Biochemist: The target is a helix-turn-helix domain-containing protein from Arcobacteraceae.

Target sequence: MNEPNDKFIKIDEIVEITGIGKTKVNELIAKGKLIKPIIIEGFNNRLFSYNELQDWIEAQKQKRSKTA

Starting antibody Fv, numbered sequentially along each chain: VH: QVQLQQSGPELVRPGVSVKISCKGSGYTSTYNITHWVKQSHAESLEWIGVILLVDGMTNYNQKFKDKATMTVDISSSTAYLELARLTSEDSAIYYCARRPLSDYSHLYWGQGTLVTVSS VL: DIVMTQTPKFLLVSAGDKVTITCKASQSIDDYLTWYQQKPGQSPKLLIYYASSRAAGVPDRFTGSGYGTDFTFTISTVQAEDLAVYFCQQSFQSPLTFGGGTKVEIK

Predicted complex (target, then binder):
């Protein structure tokens, strides 16, 4: 397998993984501030790469502001 | 060279189930989709559904939801179509078609599997 | 389901003629329209994707156009080897649906 450990996930799984509410997740996606949806022929739902979501999460950890 | 090889023709009695295979060879990326298509007549094509090789996620044409089950074996690059409780209306040629998600200019077709349901 | 209405159902032409096939969708499918060729005894073959993009290895005489509901497929100078049934298919929404096909025969 050339693409180990990736999988496609739906928006509800992003909500579960991140803890960010669905409305906010949709807002961030629309503004280009979360991972980009993948449109795949034959599927009606927007799909997302699990690995890209993990990379996005890691990038947010690197942006943490100093604790007050 | 990417190639899709389907399993051979099936001649079966009504009520039997069959499982058709579609094995890919060549490039082995799991980032592709496999469509299954039924051809009942020369001018009658119906989409059964789509399956992702990477994780087995599916979407079915609702018409076939109780008839067809799609699965994959990732390690062998093989997609499967199982057709349940066959009737004469299921007699057709069944094709797999595989598209790399990275390059929509290619769509690879299997040679087709003839299923004949006779009493 | 999105209904794809393909016309004509049959064409009898001479080598060198221009072939025009139309496909109409029951609702807008943007440019998510595919054209296939199926020669006798063979699997379908991808010719055109996204309404107007030629698939790899497809000769220039095959073209497609359209957006929304009305789509056109053209063979500019038909050759004997182009004898086939041609299908359109929408991929805008599930279930993916095909047109009824156009059989092209050469005199």
């Amino acid at each position: 397998m050339n693409e180990p450990n990736d999988k496609f996930i739906k928006i509800d799984e992003i909500v579960e993984i991140t803890g960010i509410g669905k409305t906010k997740v949709n807002e961030l996606i629309a503004k280009g501030k979360l991972i980009k949806p993948i449109i795949i022929e034959g599927f009606n739902n927007r799909l997302f790469s699990y690995n890209e979501l993990q990379d996005w999460i890691e990038a947010q950890k690197q942006k943490r502001s100093k604790t007050a | 060279q990417v190639q899709l090889q389907q399993s051979g023709p099936e001649l079966v009695r009504p009520g039997v189930s069959v499982k058709i295979s579609c094995k890919g060879s060549g490039y082995t990326s799991t980032y592709n989709i496999t469509h299954w298509v039924k051809q009942s007549h020369a001018e009658s094509l119906e989409w059964i559904g789509v399956i992702l090789l990477v994780d087995g996620m599916t979407n079915y044409n609702q018409k076939f939801k109780d008839k067809a089950t799609m699965t994959v074996d990732i390690s062998s690059s093989t997609a499967y179509l199982e057709l349940a409780r066959l009737t004469s209306e299921d007699s057709a040629i069944y094709y797999c078609a595989r598209r790399p998600l990275s390059d929509y200019s290619h769509l690879y077709w299997g040679q087709g599997t003839l299923v004949t349901v006779s009493s | 389901d999105i209904v794809m209405t393909q016309t004509p159902k049959f064409l009898l032409v001479s080598a060198g003629d221009k072939v025009t096939i139309t496909c109409k969708a029951s609702q807008s499918i943007d440019d998510y329209l595919t054209w296939y060729q199926q020669k006798p005894g063979q699997s379908p073959k991808l010719l055109i994707y996204y309404a107007s993009s030629r698939a790899a290895g497809v000769p220039d005489r095959f073209t497609g156009s359209g957006y929304g509901t009305d789509f056109t497929f053209t063979i500019s100078t038909v050759q004997a080897e182009d004898l086939a049934v041609y299908f359109c298919q929408q991929s805008f929404q599930s279930p993916l649906t095909f047109g009824g096909g156009t059989k092209v025969e050469i005199k």

All structures and binding outcomes here are computed predictions, not measurements.

The first mutation is VL S94A, at a serine whose backbone hydrogen-bonds to target N44. What happens?

Structural biologist: Predicted affinity is higher, making this the current lead. Alanine keeps the backbone bond and also rests against target G42. Its small methyl group probably suits the close approach that glycine allows.

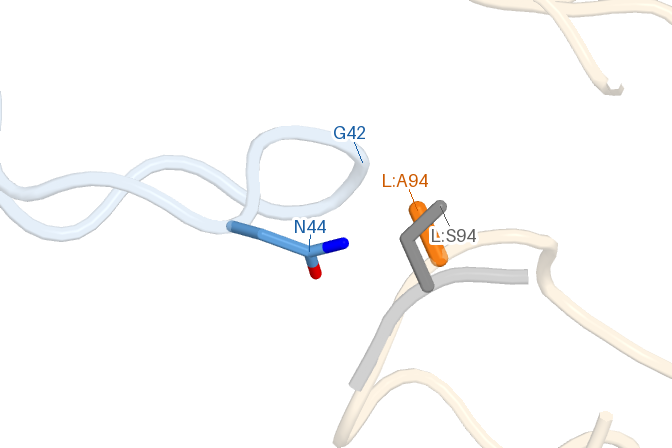
VL S94A beside target G42 and N44, with the old side chain gray, the new one orange and target residues blue. In every panel, a dashed line is a polar contact in that particular model; a bond that most other predictions lack is treated as absent in the text.

Biochemist: VH L52 touches target F8, I40 and F43. What about VH L52A?

Structural biologist: That is predicted to be damaging. Alanine reaches only target F8, probably leaving a gap where leucine bridges the hydrophobic patch.

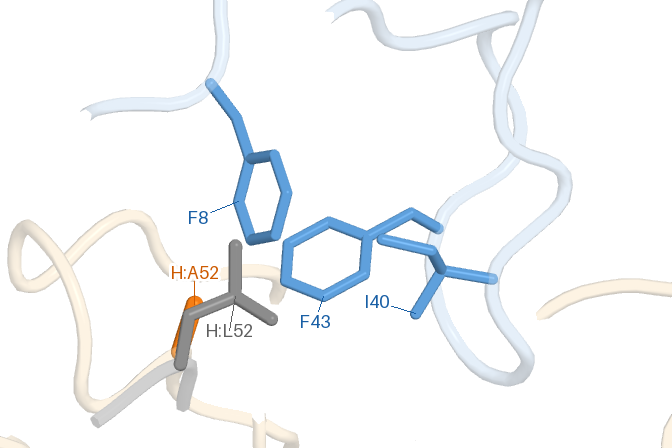
VH L52A with target F8, I40 and F43.

Biochemist: And VL S91G + VL L96I? The serine grazes target E41, and the leucine lies against target G42.

Structural biologist: Predicted affinity is lower. Isoleucine still meets target G42, but glycine has no stable contact, and VH Y31 loses target F8. Glycine may loosen the loop, though either mutation could be responsible.

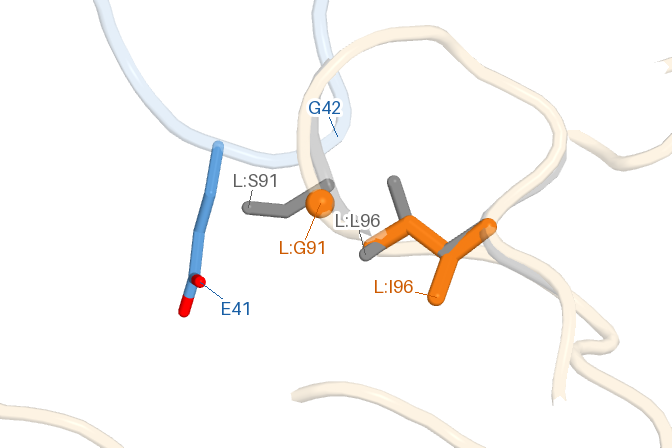
VL S91G + VL L96I with target E41 and G42.

Biochemist: VH N32Q + VL D31N changes residues that have no consistent target contact. Does it matter?

Structural biologist: The pair is predicted to be advantageous and joins the current lead. Neither new residue engages the target, while target E41 gains contact with VL L96 and loses it with VH I33. These contacts don't explain the gain.

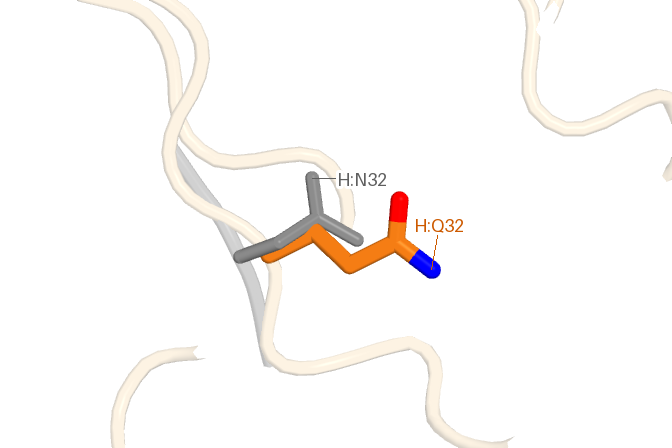
VH N32Q, with no target residue near enough to draw.

Biochemist: VH Y31 now touches target M1, E3, D6 and F8, hydrogen-bonding to D6 and the N2 backbone. VH L101 meets target F8 and I40. How does VH Y31L + VH L101T fare?

Structural biologist: It lowers predicted affinity. Leucine retains only target F8, and threonine only target I40. Losing tyrosine's hydrogen bonds is a plausible cause, but the smaller, more polar threonine may contribute.

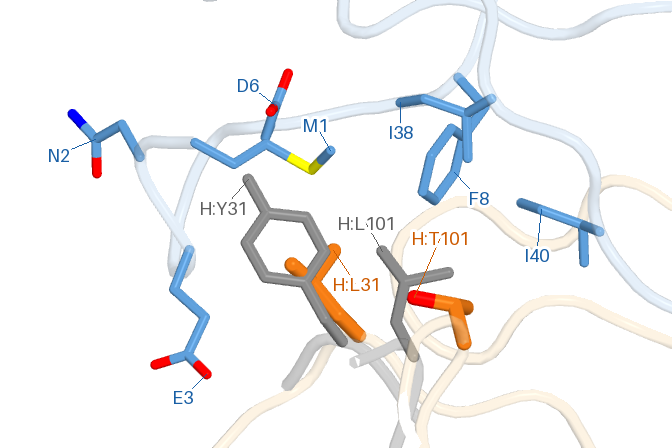
VH Y31L + VH L101T with target M1, N2, E3, D6, F8, I38 and I40.

Biochemist: What about VH T28I + VH S29L + VH T30Q? Target E3 brushes VH T28 and hydrogen-bonds to VH S29 and the VH T30 backbone.

Structural biologist: Together they are predicted to be damaging. None of the new residues holds target E3, and glutamine only skims target N5. The small polar originals may accommodate that glutamate better.

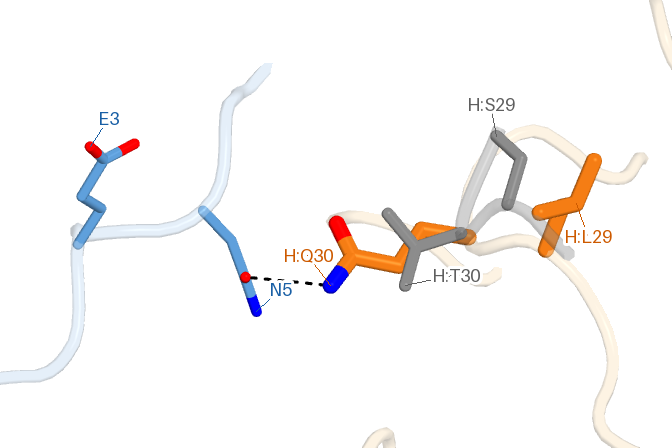
VH S29L + VH T30Q with target E3 and N5.

Biochemist: Next is VH V54L + VH H106R + VL S91R. The valine touches target D6 and F8, the histidine has no stable contact, and the serine grazes target E41.

Structural biologist: Predicted affinity is higher, and this design becomes the current lead. VL R91 forms a salt bridge with target E41, VH L54 additionally reaches target K7, and VH M57 picks up target K10. VH R106 stays unengaged. Charge pairing and fuller packing could both help, but this design cannot separate them.

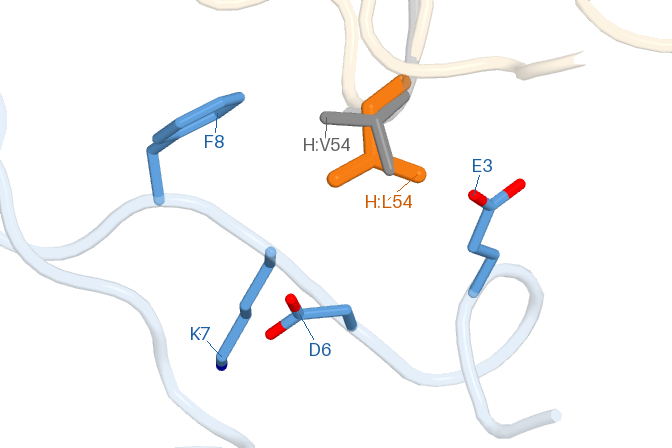
VH V54L with target E3, D6, K7 and F8.

Biochemist: VH L54 covers target D6, K7 and F8, while VH D55 touches target K7 and hydrogen-bonds to the F8 backbone. What does VH L54V + VH D55N do?

Structural biologist: Predicted affinity is much lower. Valine keeps only target F8, which asparagine scarcely reaches, and VH Y31 loses its bond to target D6. The pair seems to loosen the hold on this whole target segment.

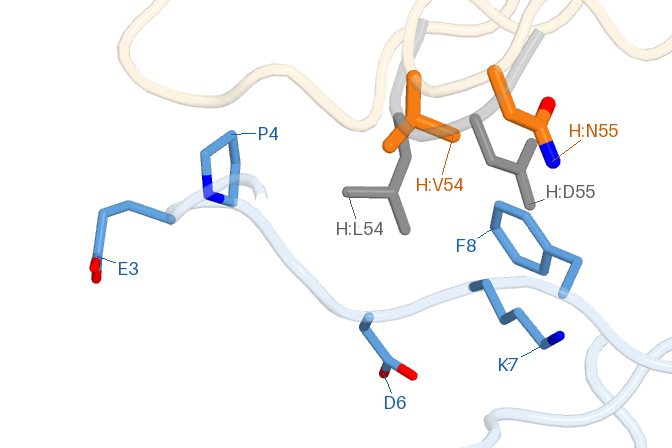
VH L54V + VH D55N with target E3, P4, D6, K7 and F8.

Biochemist: And VH V50F + VH R99K? The valine sits against target G42 and F43, and the arginine forms a salt bridge with target E41.

Structural biologist: That is predicted to be severely damaging. Lysine keeps the salt bridge, but the pose shifts: phenylalanine meets target I40 and F43, and VH H35 loses its hydrogen bond to target E41. The ring may be too bulky here, although lysine could share the blame.

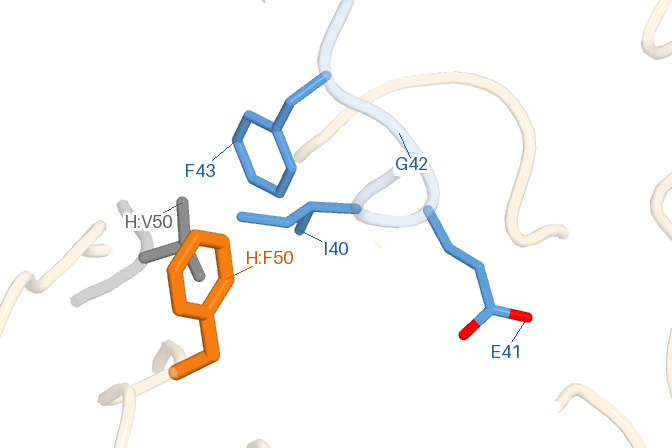
VH V50F with target I40, E41, G42 and F43.

Biochemist: VL L96 contacts target E41 and G42. What follows from VL L96S?

Structural biologist: It is predicted to be tolerated, with about the same result, so the current lead keeps leucine. Serine makes no lasting contact, suggesting that this packing adds little in the present background.

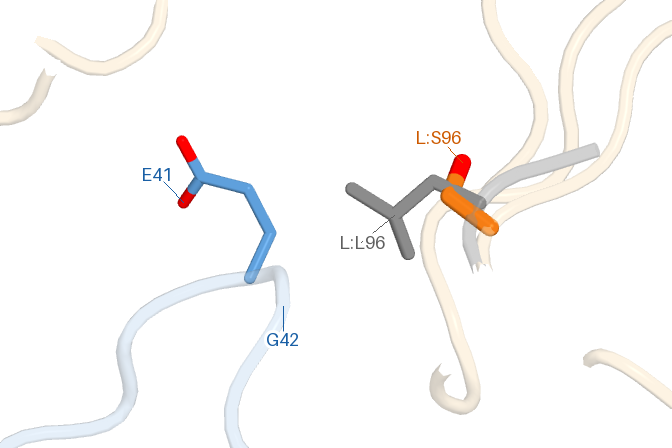
VL L96S with target E41 and G42.

Biochemist: What about VL R91G, at the arginine that pairs with target E41?

Structural biologist: Predicted affinity is far lower. Glycine hardly reaches target E41, and the salt bridge disappears. This single mutation shows that the position matters, probably through charge pairing, though glycine's flexibility may add to the cost.

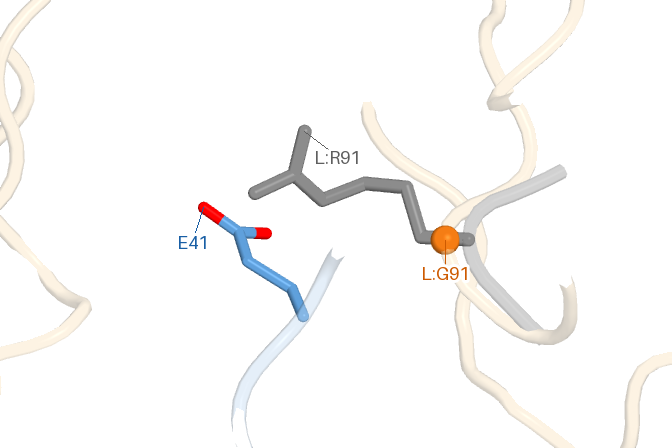
VL R91G with target E41.

Biochemist: Consider VH V50F + VH D55E. The valine contacts target G42 and F43, and the aspartate contacts target K7 and the F8 backbone.

Structural biologist: The combination is predicted to be strongly damaging. The pose moves, leaving phenylalanine on target I40 and glutamate against target F8 without the backbone bond. VH W47 also loses target G42. Both designs containing VH V50F shift, which points to crowding, though neither isolates it.

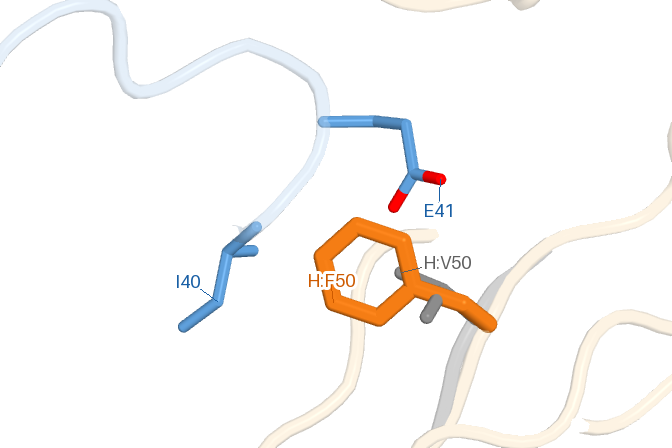
VH V50F with target I40 and E41, the old binder overlaid on the new pose.

Biochemist: And VH D55G alone, at that same aspartate beside target K7 and F8?

Structural biologist: Predicted affinity is essentially unchanged, and the current lead stays. Glycine gives up those contacts, while VH Y31 gains target M1 and hydrogen bonds to the backbone of target N2 and E3. Either the aspartate contributes little or these gains compensate.

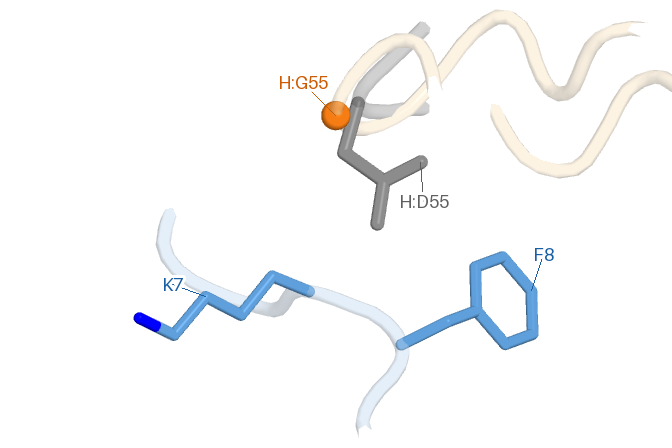
VH D55G with target K7 and F8.

Biochemist: How about VH S29F + VH L54S + VH D55S? The serine brushes target E3, the leucine spans target D6 through F8, and the aspartate meets target K7 and F8.

Structural biologist: This design has much lower predicted affinity. None of the replacements holds a contact, and VH I33 and VH L52 lose target I40. Since glycine can replace the aspartate, losing leucine's packing is a likelier cause, though the other mutations may contribute.

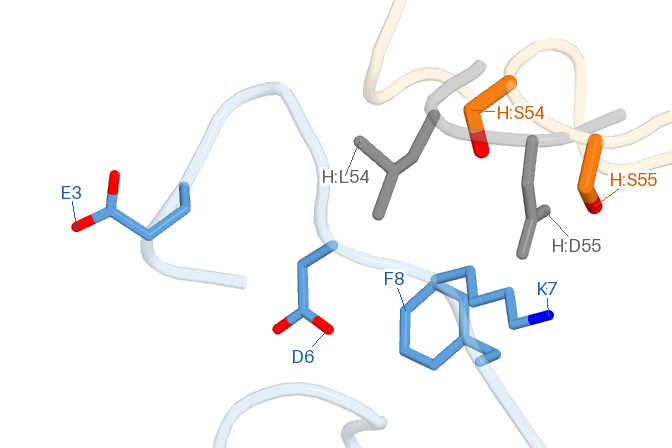
VH L54S + VH D55S with target E3, D6, K7 and F8.

Biochemist: Take VH S29L + VH Y31R + VL A94T. The serine grazes target E3, the tyrosine touches target E3, D6 and F8 and bonds to D6, and the alanine meets target G42 and N44.

Structural biologist: These are predicted to be very damaging. Threonine still touches target G42 and hydrogen-bonds to N44, but leucine and arginine make no stable contact. Despite the nearby acidic residues, a positive charge seems a poor substitute for tyrosine's ring and hydroxyl, although that mutation isn't isolated.

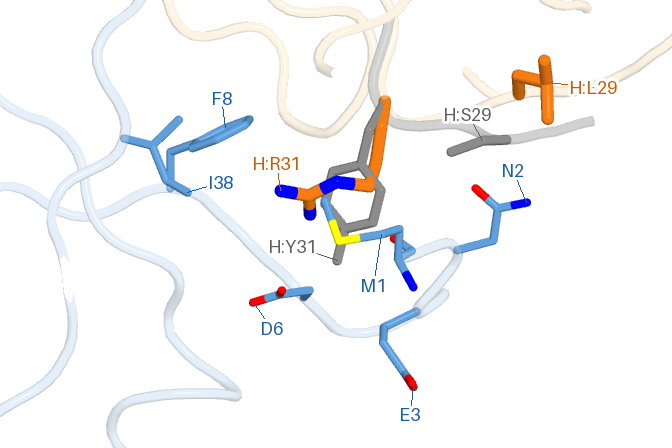
VH S29L + VH Y31R with target M1, N2, E3, D6, F8 and I38.

Biochemist: What of VH L54M + VL A94V? The leucine lies along target D6, K7 and F8, while the alanine touches target G42 and bonds through its backbone to target N44.

Structural biologist: Predicted affinity is lower. Methionine keeps leucine's partners, and valine keeps target G42 but loses the N44 bond. Its branching may displace the backbone, though methionine's flexibility could also cost something.

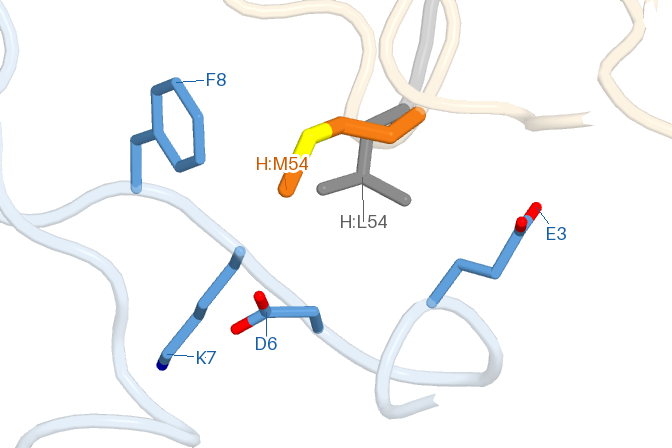
VH L54M with target E3, D6, K7 and F8.

Biochemist: And VH L52F + VH L101K + VL R91S? VH L52 contacts target F8, I40 and F43, VH L101 contacts target I38 and I40, and VL R91 pairs with target E41.

Structural biologist: That is predicted to be highly damaging. No reliable pose emerges, so new contacts cannot be assigned. Crowding, a charge beside hydrophobic residues and removal of the salt bridge are all plausible causes.

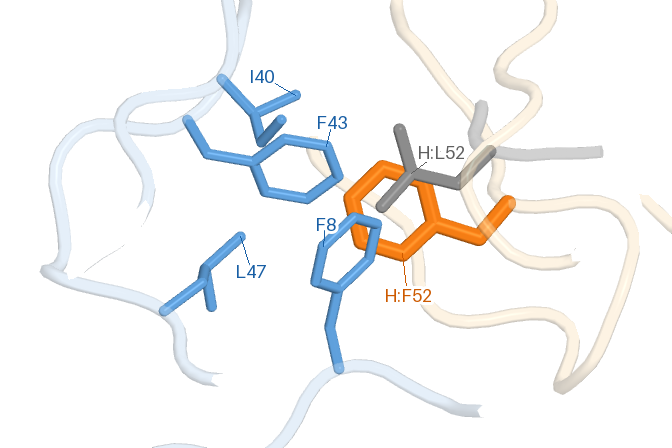
VH L52F with target F8, I40, F43 and L47.

Biochemist: What about VH L52Y + VH L101V, at those same leucines flanking target I40?

Structural biologist: Predicted affinity comes out far lower. Tyrosine meets target F43 and L47, and valine meets target F8, I38 and L47, so neither holds I40. VH Y31 also loses its bond to target D6. A new salt bridge between VH D55 and target K10 evidently doesn't compensate. The larger ring may force this rearrangement, but valine's share is unknown.

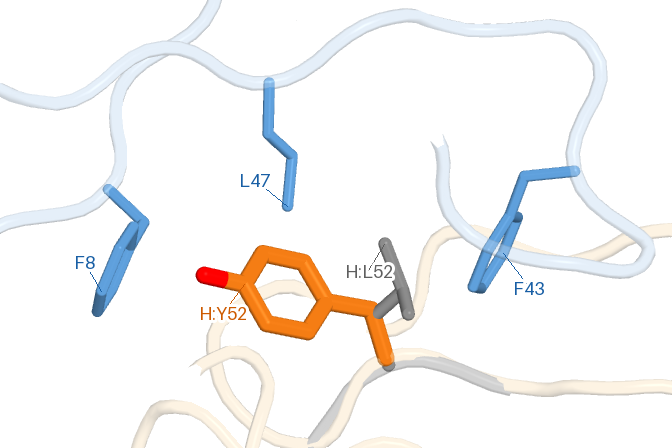
VH L52Y with target F8, F43 and L47, the old binder overlaid on the new pose.

Biochemist: Which design is best overall?

Structural biologist: The one carrying VH N32Q + VH V54L + VH H106R + VL D31N + VL S91R + VL S94A. Its interface is modelled confidently, and its predicted affinity is far higher than the starting design's.

Final sequence: VH: QVQLQQSGPELVRPGVSVKISCKGSGYTSTYQITHWVKQSHAESLEWIGVILLLDGMTNYNQKFKDKATMTVDISSSTAYLELARLTSEDSAIYYCARRPLSDYSRLYWGQGTLVTVSS VL: DIVMTQTPKFLLVSAGDKVTITCKASQSIDNYLTWYQQKPGQSPKLLIYYASSRAAGVPDRFTGSGYGTDFTFTISTVQAEDLAVYFCQQRFQAPLTFGGGTKVEIK

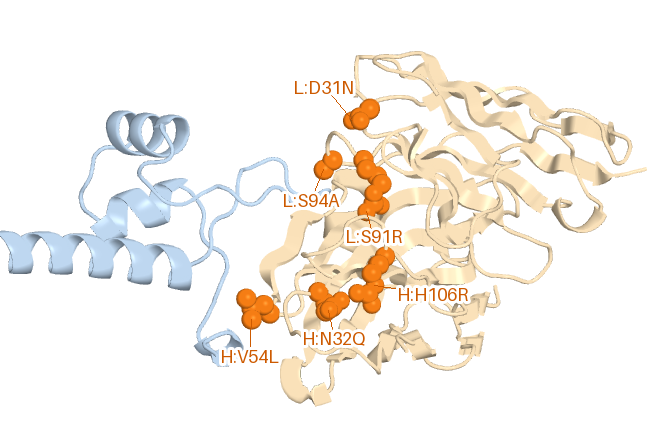
The final complex, with the target pale blue, the binder pale orange and side chains that differ from the start as orange spheres.

Biochemist: So what does this target want from a binder?

Structural biologist: The predictions favor surrounding target E41 with arginines at VL 91 and VH 99, plus a hydrogen bond from VH H35. They favor leucines at VH 52, 54 and 101, which join VH I33 and VH M57 over the hydrophobic surface of target F8, I38, I40 and F43. Near target E3 and D6, they prefer tyrosine at VH 31, preceded by small polar residues. Beside target G42, they prefer compact side chains: valine at VH 50 and alanine at VL 94.

VH 55 tolerates glycine, and VL 96 tolerates serine. Avoid removing the VL 91 arginine or trimming VH 52 to alanine. With less certainty, because those mutations come in combinations, also avoid aromatic rings at VH 50 or 52, shorter side chains at VH 54, and replacing VH Y31.